# Designing a minibinder against a DUF86 domain-containing protein

One isoleucine on the target, a DUF86 domain-containing protein from Promicromonosporaceae, meets both helices of this 67-residue minibinder. It belongs to a nonpolar patch bordered by charged side chains.

Target: MTPRTGRLLRDLVDHADAASRLVSRGRTAYDADEMLRYAGEDLLIRLGEAVARIDRDDSSFVDQHPDLGLRRLKDARNLVAHGYDVVDPAIVWTILERHLPMVADRVRRLLDGPARPGGA

Starting binder: QNFDGFDLFFAQARLMRFLRAAKYVKENPGKLSEEQKEEFRKAAKEFFEKDKDVLKALAKFKKEQAQ

Here is the predicted structure of the unmutated complex.
Amino acid sequence: MTPRTGRLLRDLVDHADAASRLVSRGRTAYDADEMLRYAGEDLLIRLGEAVARIDRDDSSFVDQHPDLGLRRLKDARNLVAHGYDVVDPAIVWTILERHLPMVADRVRRLLDGPARPGGA
Amino acid sequence: QNFDGFDLFFAQARLMRFLRAAKYVKENPGKLSEEQKEEFRKAAKEFFEKDKDVLKALAKFKKEQAQ
Repeated sequence: MTPRTGRLLRDLVDHADAASRLVSRGRTAYDADEMLRYAGEDLLIRLGEAVARIDRDDSSFVDQHPDLGLRRLKDARNLVAHGYDVVDPAIVWTILERHLPMVADRVRRLLDGPARPGGA
Repeated sequence: QNFDGFDLFFAQARLMRFLRAAKYVKENPGKLSEEQKEEFRKAAKEFFEKDKDVLKALAKFKKEQAQ
């Protein structure tokens, strides 16, 4: 892994942490406030752009780590950013709430290396 | 079968693209060759066969969100 890919992975984790803060506001707040729904879409775009930058820096990295789920983040960003498809806020919420924490944990473990257990 | 939020997200996008194409074909009968119409019918059949289960999951998800 190059130093640049490592920095891009840290950026991805920072966006996932922002998504966790959004989710902590609760589903009721998210449903009531269009600005929170826009923030959720923007976070998906930022997460996918981080993956697109990693793919440009090291074209094999994403496919060599399929357990990280990065390809799906890149593909989801393409759909949100192009605006031709209806984005369902409930599906966006499900991705932010259930799937991003697992991605972030796996990326953190990769960045920490074998000397730092994920559960410590 | 377990479908996650990404599966639903991509299935909805594919469904919306299909519905837009179907609307275009229905509304423009003179603008497509018979070969193009047949290719659309074949693609439609493959879409519903391939995505049958995730489309059922998507419908269930939306029903649950409507309360």

That isoleucine is target I91. Each variant is compared with the working design, the best so far, and all substitutions are in the binder. Every structure and binding outcome here comes from computation rather than experiment.

## 1. D4E, F9Y, Q12E

D4E with F9Y and Q12E is worth a look, because it is predicted to impair binding severely. Binder D4 pairs with target R72, F9 covers the nonpolar patch, and Q12 hydrogen-bonds to the backbone of target V86. The variant has no reliable pose, perhaps because tyrosine brings a hydroxyl into greasy surroundings.

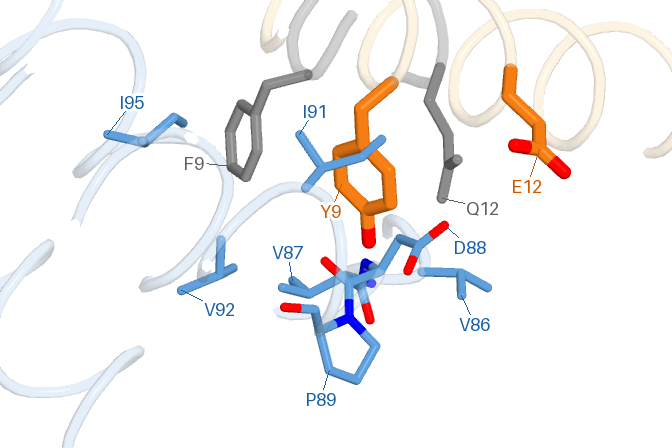
F9Y and Q12E overlaid on the earlier pose, with old side chains gray, new ones orange, and target residues including V86 and I91 blue. Here and below, any dashes link polar atoms that lie close in one sampled model; some don't hold up in repeat predictions, and the text doesn't count them.

## 2. D7Y, F61Y

Adding D7Y and F61Y should make binding much weaker. Binder D7 forms a salt bridge with target R72, while F61, on the second helix, rests against target A90 and I91. No dependable pose emerges, and either the lost charge or the added hydroxyl at 61 could be responsible.

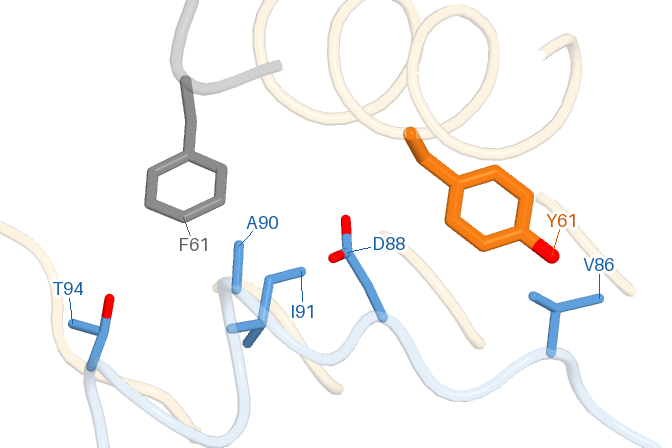
F61Y on the earlier pose, near target A90 and I91.

## 3. F6Y, D7Y

If F6Y and D7Y are engineered in, the target is expected to find the binder a far looser partner. Binder F6 nestles among target R72, L73, A76, I95 and H99. A hydroxyl may fit poorly there, but the pose is uncertain and D7's charge is also gone.

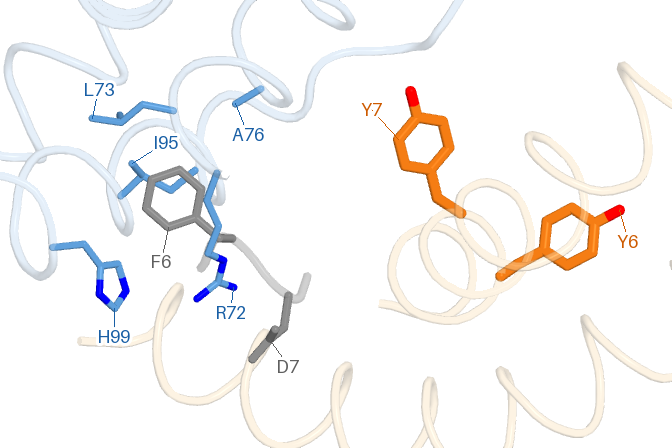
F6Y and D7Y on the earlier pose, near target R72, L73 and H99.

## 4. D4Y, G5S

Our calculations indicate that D4Y with G5S strongly disfavors complex formation. Tyrosine cannot keep the salt bridge from the binder's loop to target R72. Serine adds a polar side chain where G5 makes a backbone hydrogen bond to target H99. Without a trustworthy pose, both remain suspects.

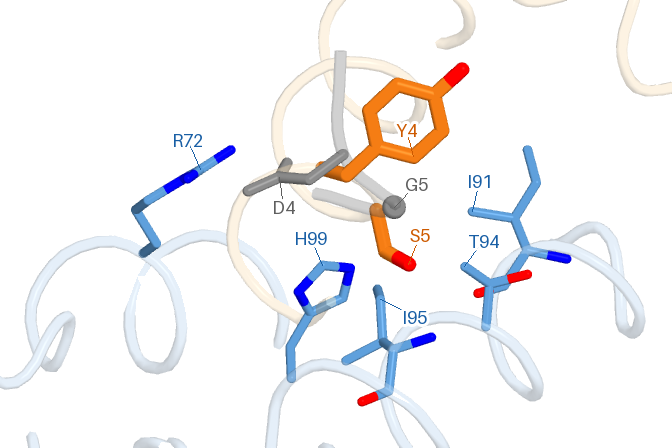
D4Y and G5S on the earlier pose, near target R72 and H99.

## 5. R17K, R20L

R17K with R20L vs. the working design: about equivalent in predicted binding. Binder position 17 makes no lasting contact either way. Leucine gives up R20's salt bridge to target D85, suggesting that this pairing is dispensable. Neither substitution is kept.

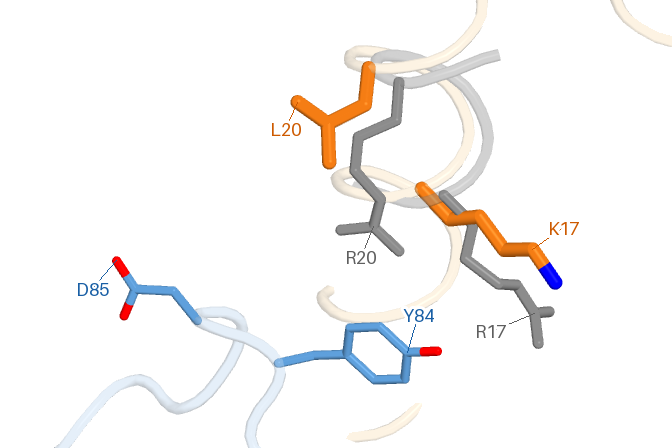
R20L and R17K with target Y84 and D85.

## 6. F6D, M16H, Q65W

With F6D, M16H and Q65W on the binder, computed affinity decreases sharply. Binder M16 has no stable contact to lose, whereas Q65 hydrogen-bonds to target R27. Burying a charge in place of F6's ring is plausibly costly, though no reliable pose confirms it.

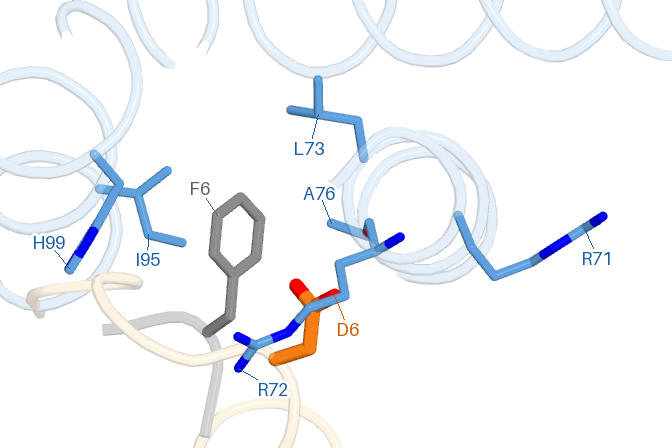
F6D on the earlier pose, near target L73, A76 and I95.

## 7. F6S, L8A

F6S with L8A merits a look, because it greatly impairs modelled binding. Both shrink first-helix side chains, F6 against target L73 and I95, and L8 against target I91. Lost nonpolar surface may explain why the binder no longer settles into a clear position.

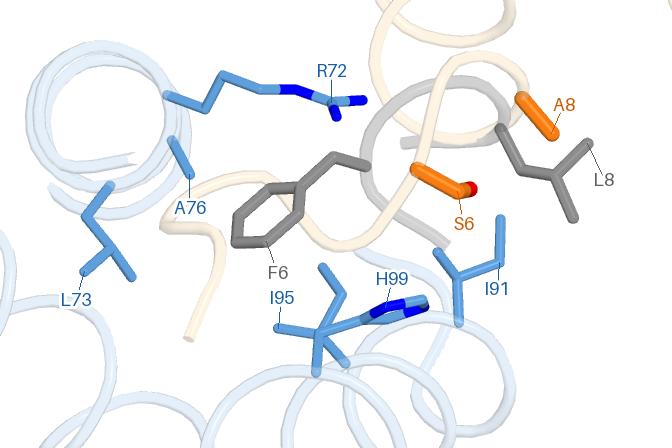
F6S and L8A on the earlier pose, near target L73, I91 and I95.

## 8. R20L, F61Y

Adding R20L and F61Y should weaken binding considerably. The pose is unreliable, but R20L is tolerated in variant 5, so suspicion falls on F61Y. Its hydroxyl probably suits the nonpolar target residues A90 and I91 poorly.

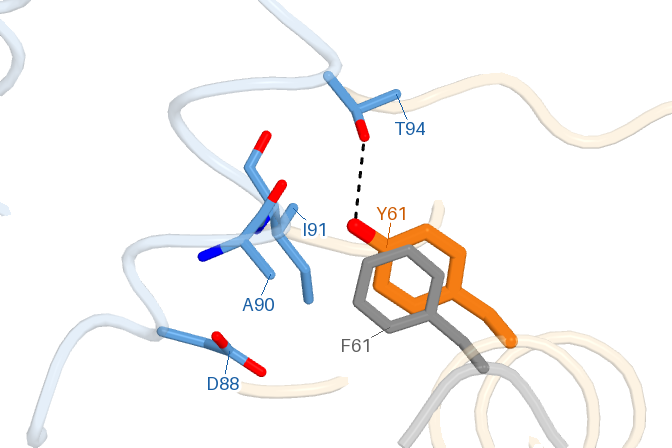
F61Y with target D88, A90 and I91.

## 9. R17T, F61W

If R17T and F61W are built in, the target should find a much looser partner. Binder R17 has no persistent contact, so the likelier problem is tryptophan's bulk where F61 meets target A90 and I91. No convincing pose is available to check this.

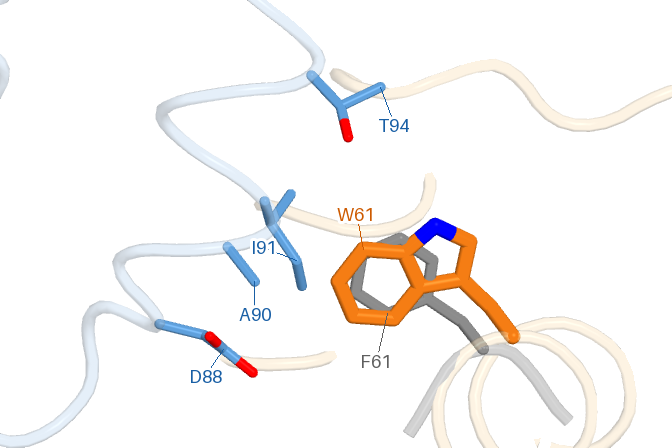
F61W with target A90, I91 and T94.

## 10. F9D, Q12W, R20K

Our calculations indicate that F9D, Q12W and R20K together heavily disfavor the complex, leaving its geometry unresolved. Lysine preserves the charge facing target D85. Aspartate, however, replaces a ring lying against target L79, I91 and I95, and tryptophan may crowd target V86.

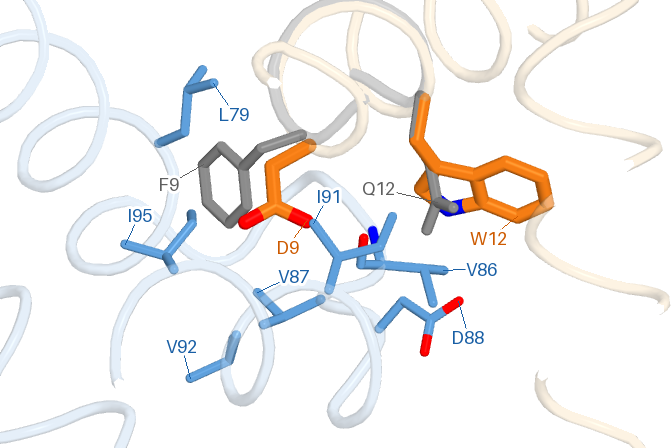
F9D and Q12W on the earlier pose, near target L79, V86 and I91.

## 11. F9S, K62R

F9S with K62R vs. the working design: far weaker, by prediction. Arginine could in principle maintain binder K62's salt bridge to target D88. Serine cannot cover the patch as F9 does, making it the likelier cause, although the pose is uncertain.

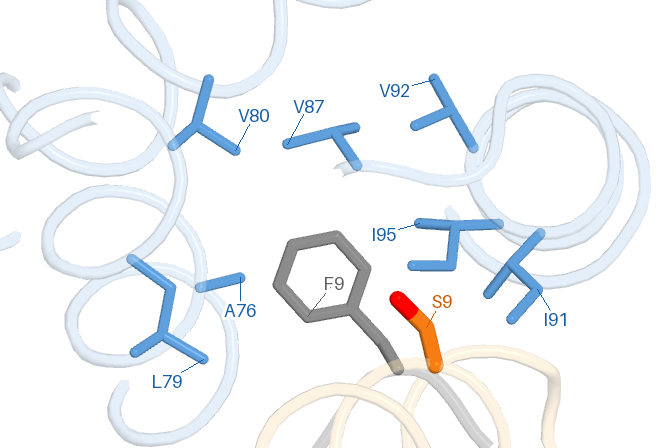
F9S on the earlier pose, near target A76, L79 and I95.

## 12. G5A, Q65E

With G5A and Q65E on the binder, predicted affinity increases. Position 5 trades its backbone hydrogen bond to target H99 for packing against target T94 and I95, and alanine also favors a helix. Position 65 turns a hydrogen bond with target R27 into a salt bridge, still touching target A90. Either could account for the gain, and both enter the working design.

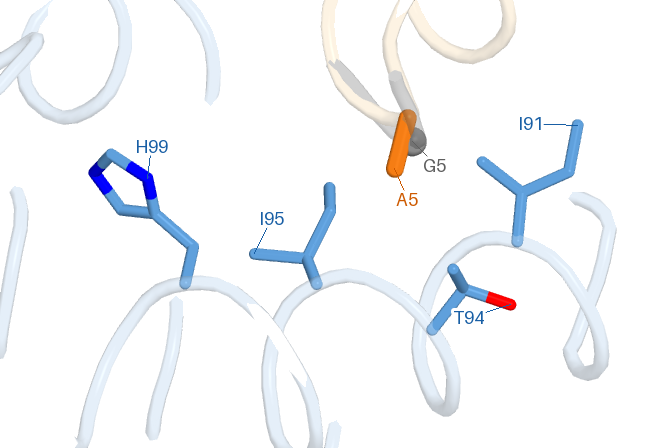
G5A with target T94, I95 and H99.

## 13. Q12K, R17K, V54I

Q12K with R17K and V54I is worth a look, because it hardly moves predicted binding. Binder Q12 now lies against target D88 and I91, and lysine adds a salt bridge to that aspartate. Binder position 17 only grazes the target, and 54 makes no lasting contact. Shifted packing around binder F9 and F10 may offset the new bridge. None is kept.

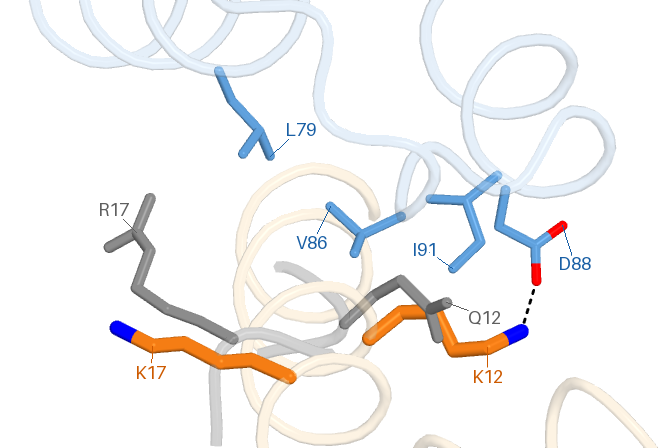
Q12K and R17K with target V86, D88 and I91.

## 14. F9L, A13G

Adding F9L and A13G should make binding tighter. Leucine keeps contact with target A76, L79, I91 and I95 but loses V80. Glycine only brushes target L79, where alanine packs, and binder F10 loses that residue too. Binder Q12 gains a hydrogen bond to the backbone of target D88. Smaller side chains may let the helix seat better, though the contacts do not clearly explain the gain. Both substitutions carry forward.

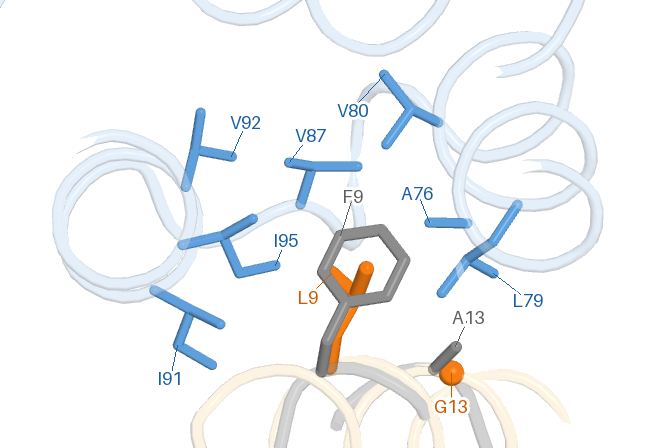
F9L and A13G with target A76, L79, I91 and I95.

## 15. D7W, M16F

If D7W and M16F are engineered in, the target is predicted to find a far looser partner. Tryptophan removes the charge paired with target R72, and phenylalanine adds bulk where binder M16 skims target V86. The pose is unresolved, as with the earlier replacements of D7.

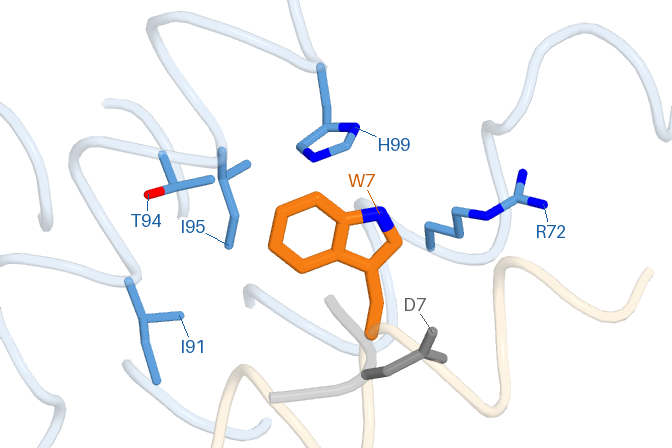
D7W on the earlier pose, near target R72.

## 16. N2V, Q12H, E39K

Our calculations indicate that N2V, Q12H and E39K together favor complex formation. Histidine exchanges the hydrogen bond to target D88's backbone for broader packing across target V86, D88 and I91. Binder positions 2 and 39 make no sustained contact before or after, so histidine is a plausible but unproven source of the gain. All three join the working design.

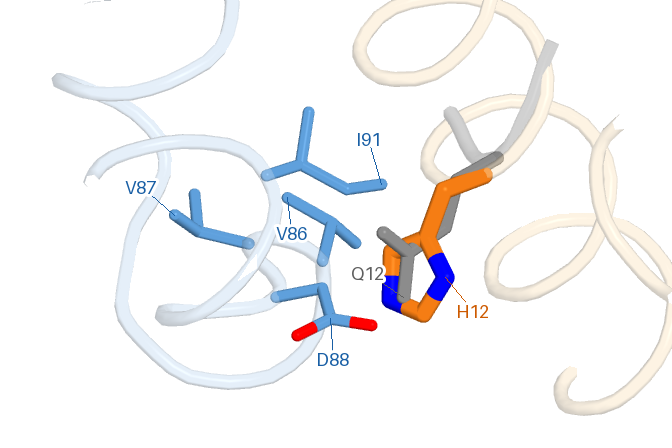
Q12H with target V86, D88 and I91.

## 17. A5G, H12K, K45E

A5G, H12K and K45E vs. the working design: much weaker in modelled binding. Glycine regains the hydrogen bond to target H99 but loses target T94 and I95. Lysine bridges to target D88 but loses target V86, while binder position 45 stays out of contact. Packing appears more valuable here than the polar contacts replacing it.

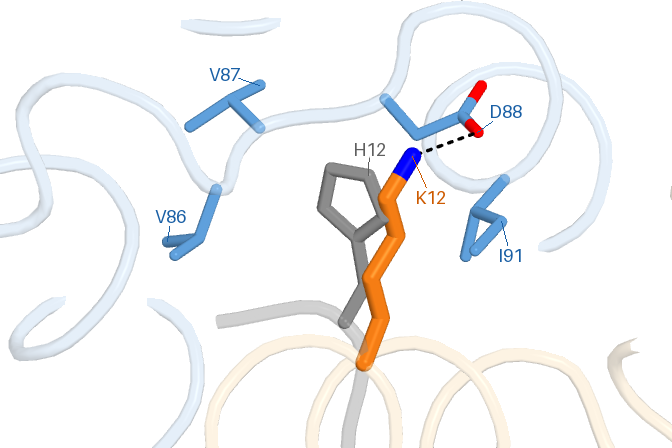
H12K with target V86, D88 and I91.

## 18. A5L, F6M

With A5L and F6M on the binder, computed affinity falls steeply. Leucine still meets target T94 and I95, while methionine loses target A76. New contacts from binder F10 to target L79 and binder F61 to target T94 do not compensate. Leucine may be too large, or methionine a poor substitute for a flat ring.

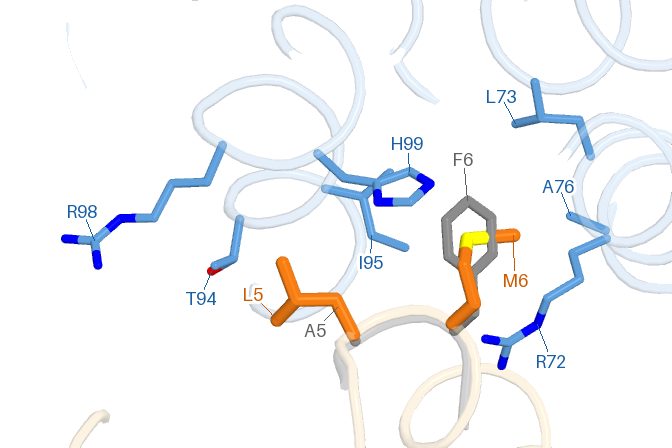
F6M and A5L with target A76, T94 and I95.

## 19. A5K, L9Y, F10W

A5K with L9Y and F10W deserves a look, because it is expected to impair binding greatly. All three enlarge interface side chains, including binder F10 against target D75 and A76. Crowding and added polarity on the patch are plausible causes, but no dependable pose distinguishes them.

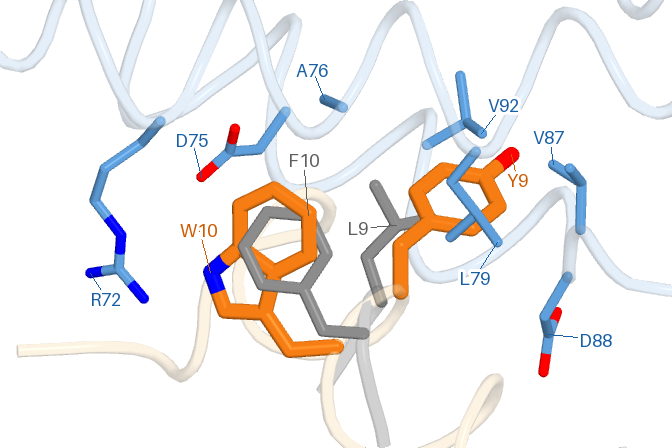
L9Y and F10W on the earlier pose, near target D75, A76 and L79.

## The resulting design

Variant 16 is the best overall, with far better predicted binding than the start. It carries N2V, G5A, F9L, Q12H, A13G, E39K and Q65E.

Final binder: QVFDAFDLLFAHGRLMRFLRAAKYVKENPGKLSEEQKEKFRKAAKEFFEKDKDVLKALAKFKKEEAQ

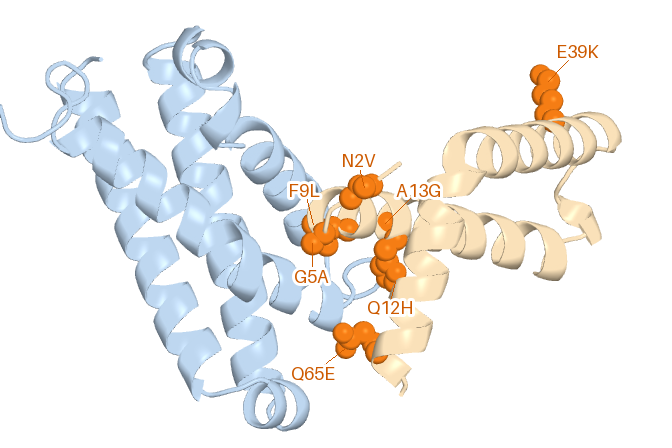
The final complex, with the target pale blue, the binder pale orange, and side chains that differ from the start as orange spheres.

## What this target wants

The predictions favor close nonpolar packing over target A76, L79, I91 and I95. On the binder's first helix, that means a small alanine at 5, phenylalanine at 6 and 10, and leucine at 8 and 9, with histidine at 12 reaching target V86. The second helix supplies F61 against target A90 and I91.

Around this core, the favored design sets acidic D4 and D7 against target R72, E65 against target R27, and K62 against target D88. Binder R20's bridge to target D85 appears optional.

Because the substitutions come in groups, individual preferences remain inferences. The predictions argue against polar or charged residues at binder positions 6 and 9, tyrosine or tryptophan at 61, long side chains at 5, and aromatic replacements for the acids at 4 and 7.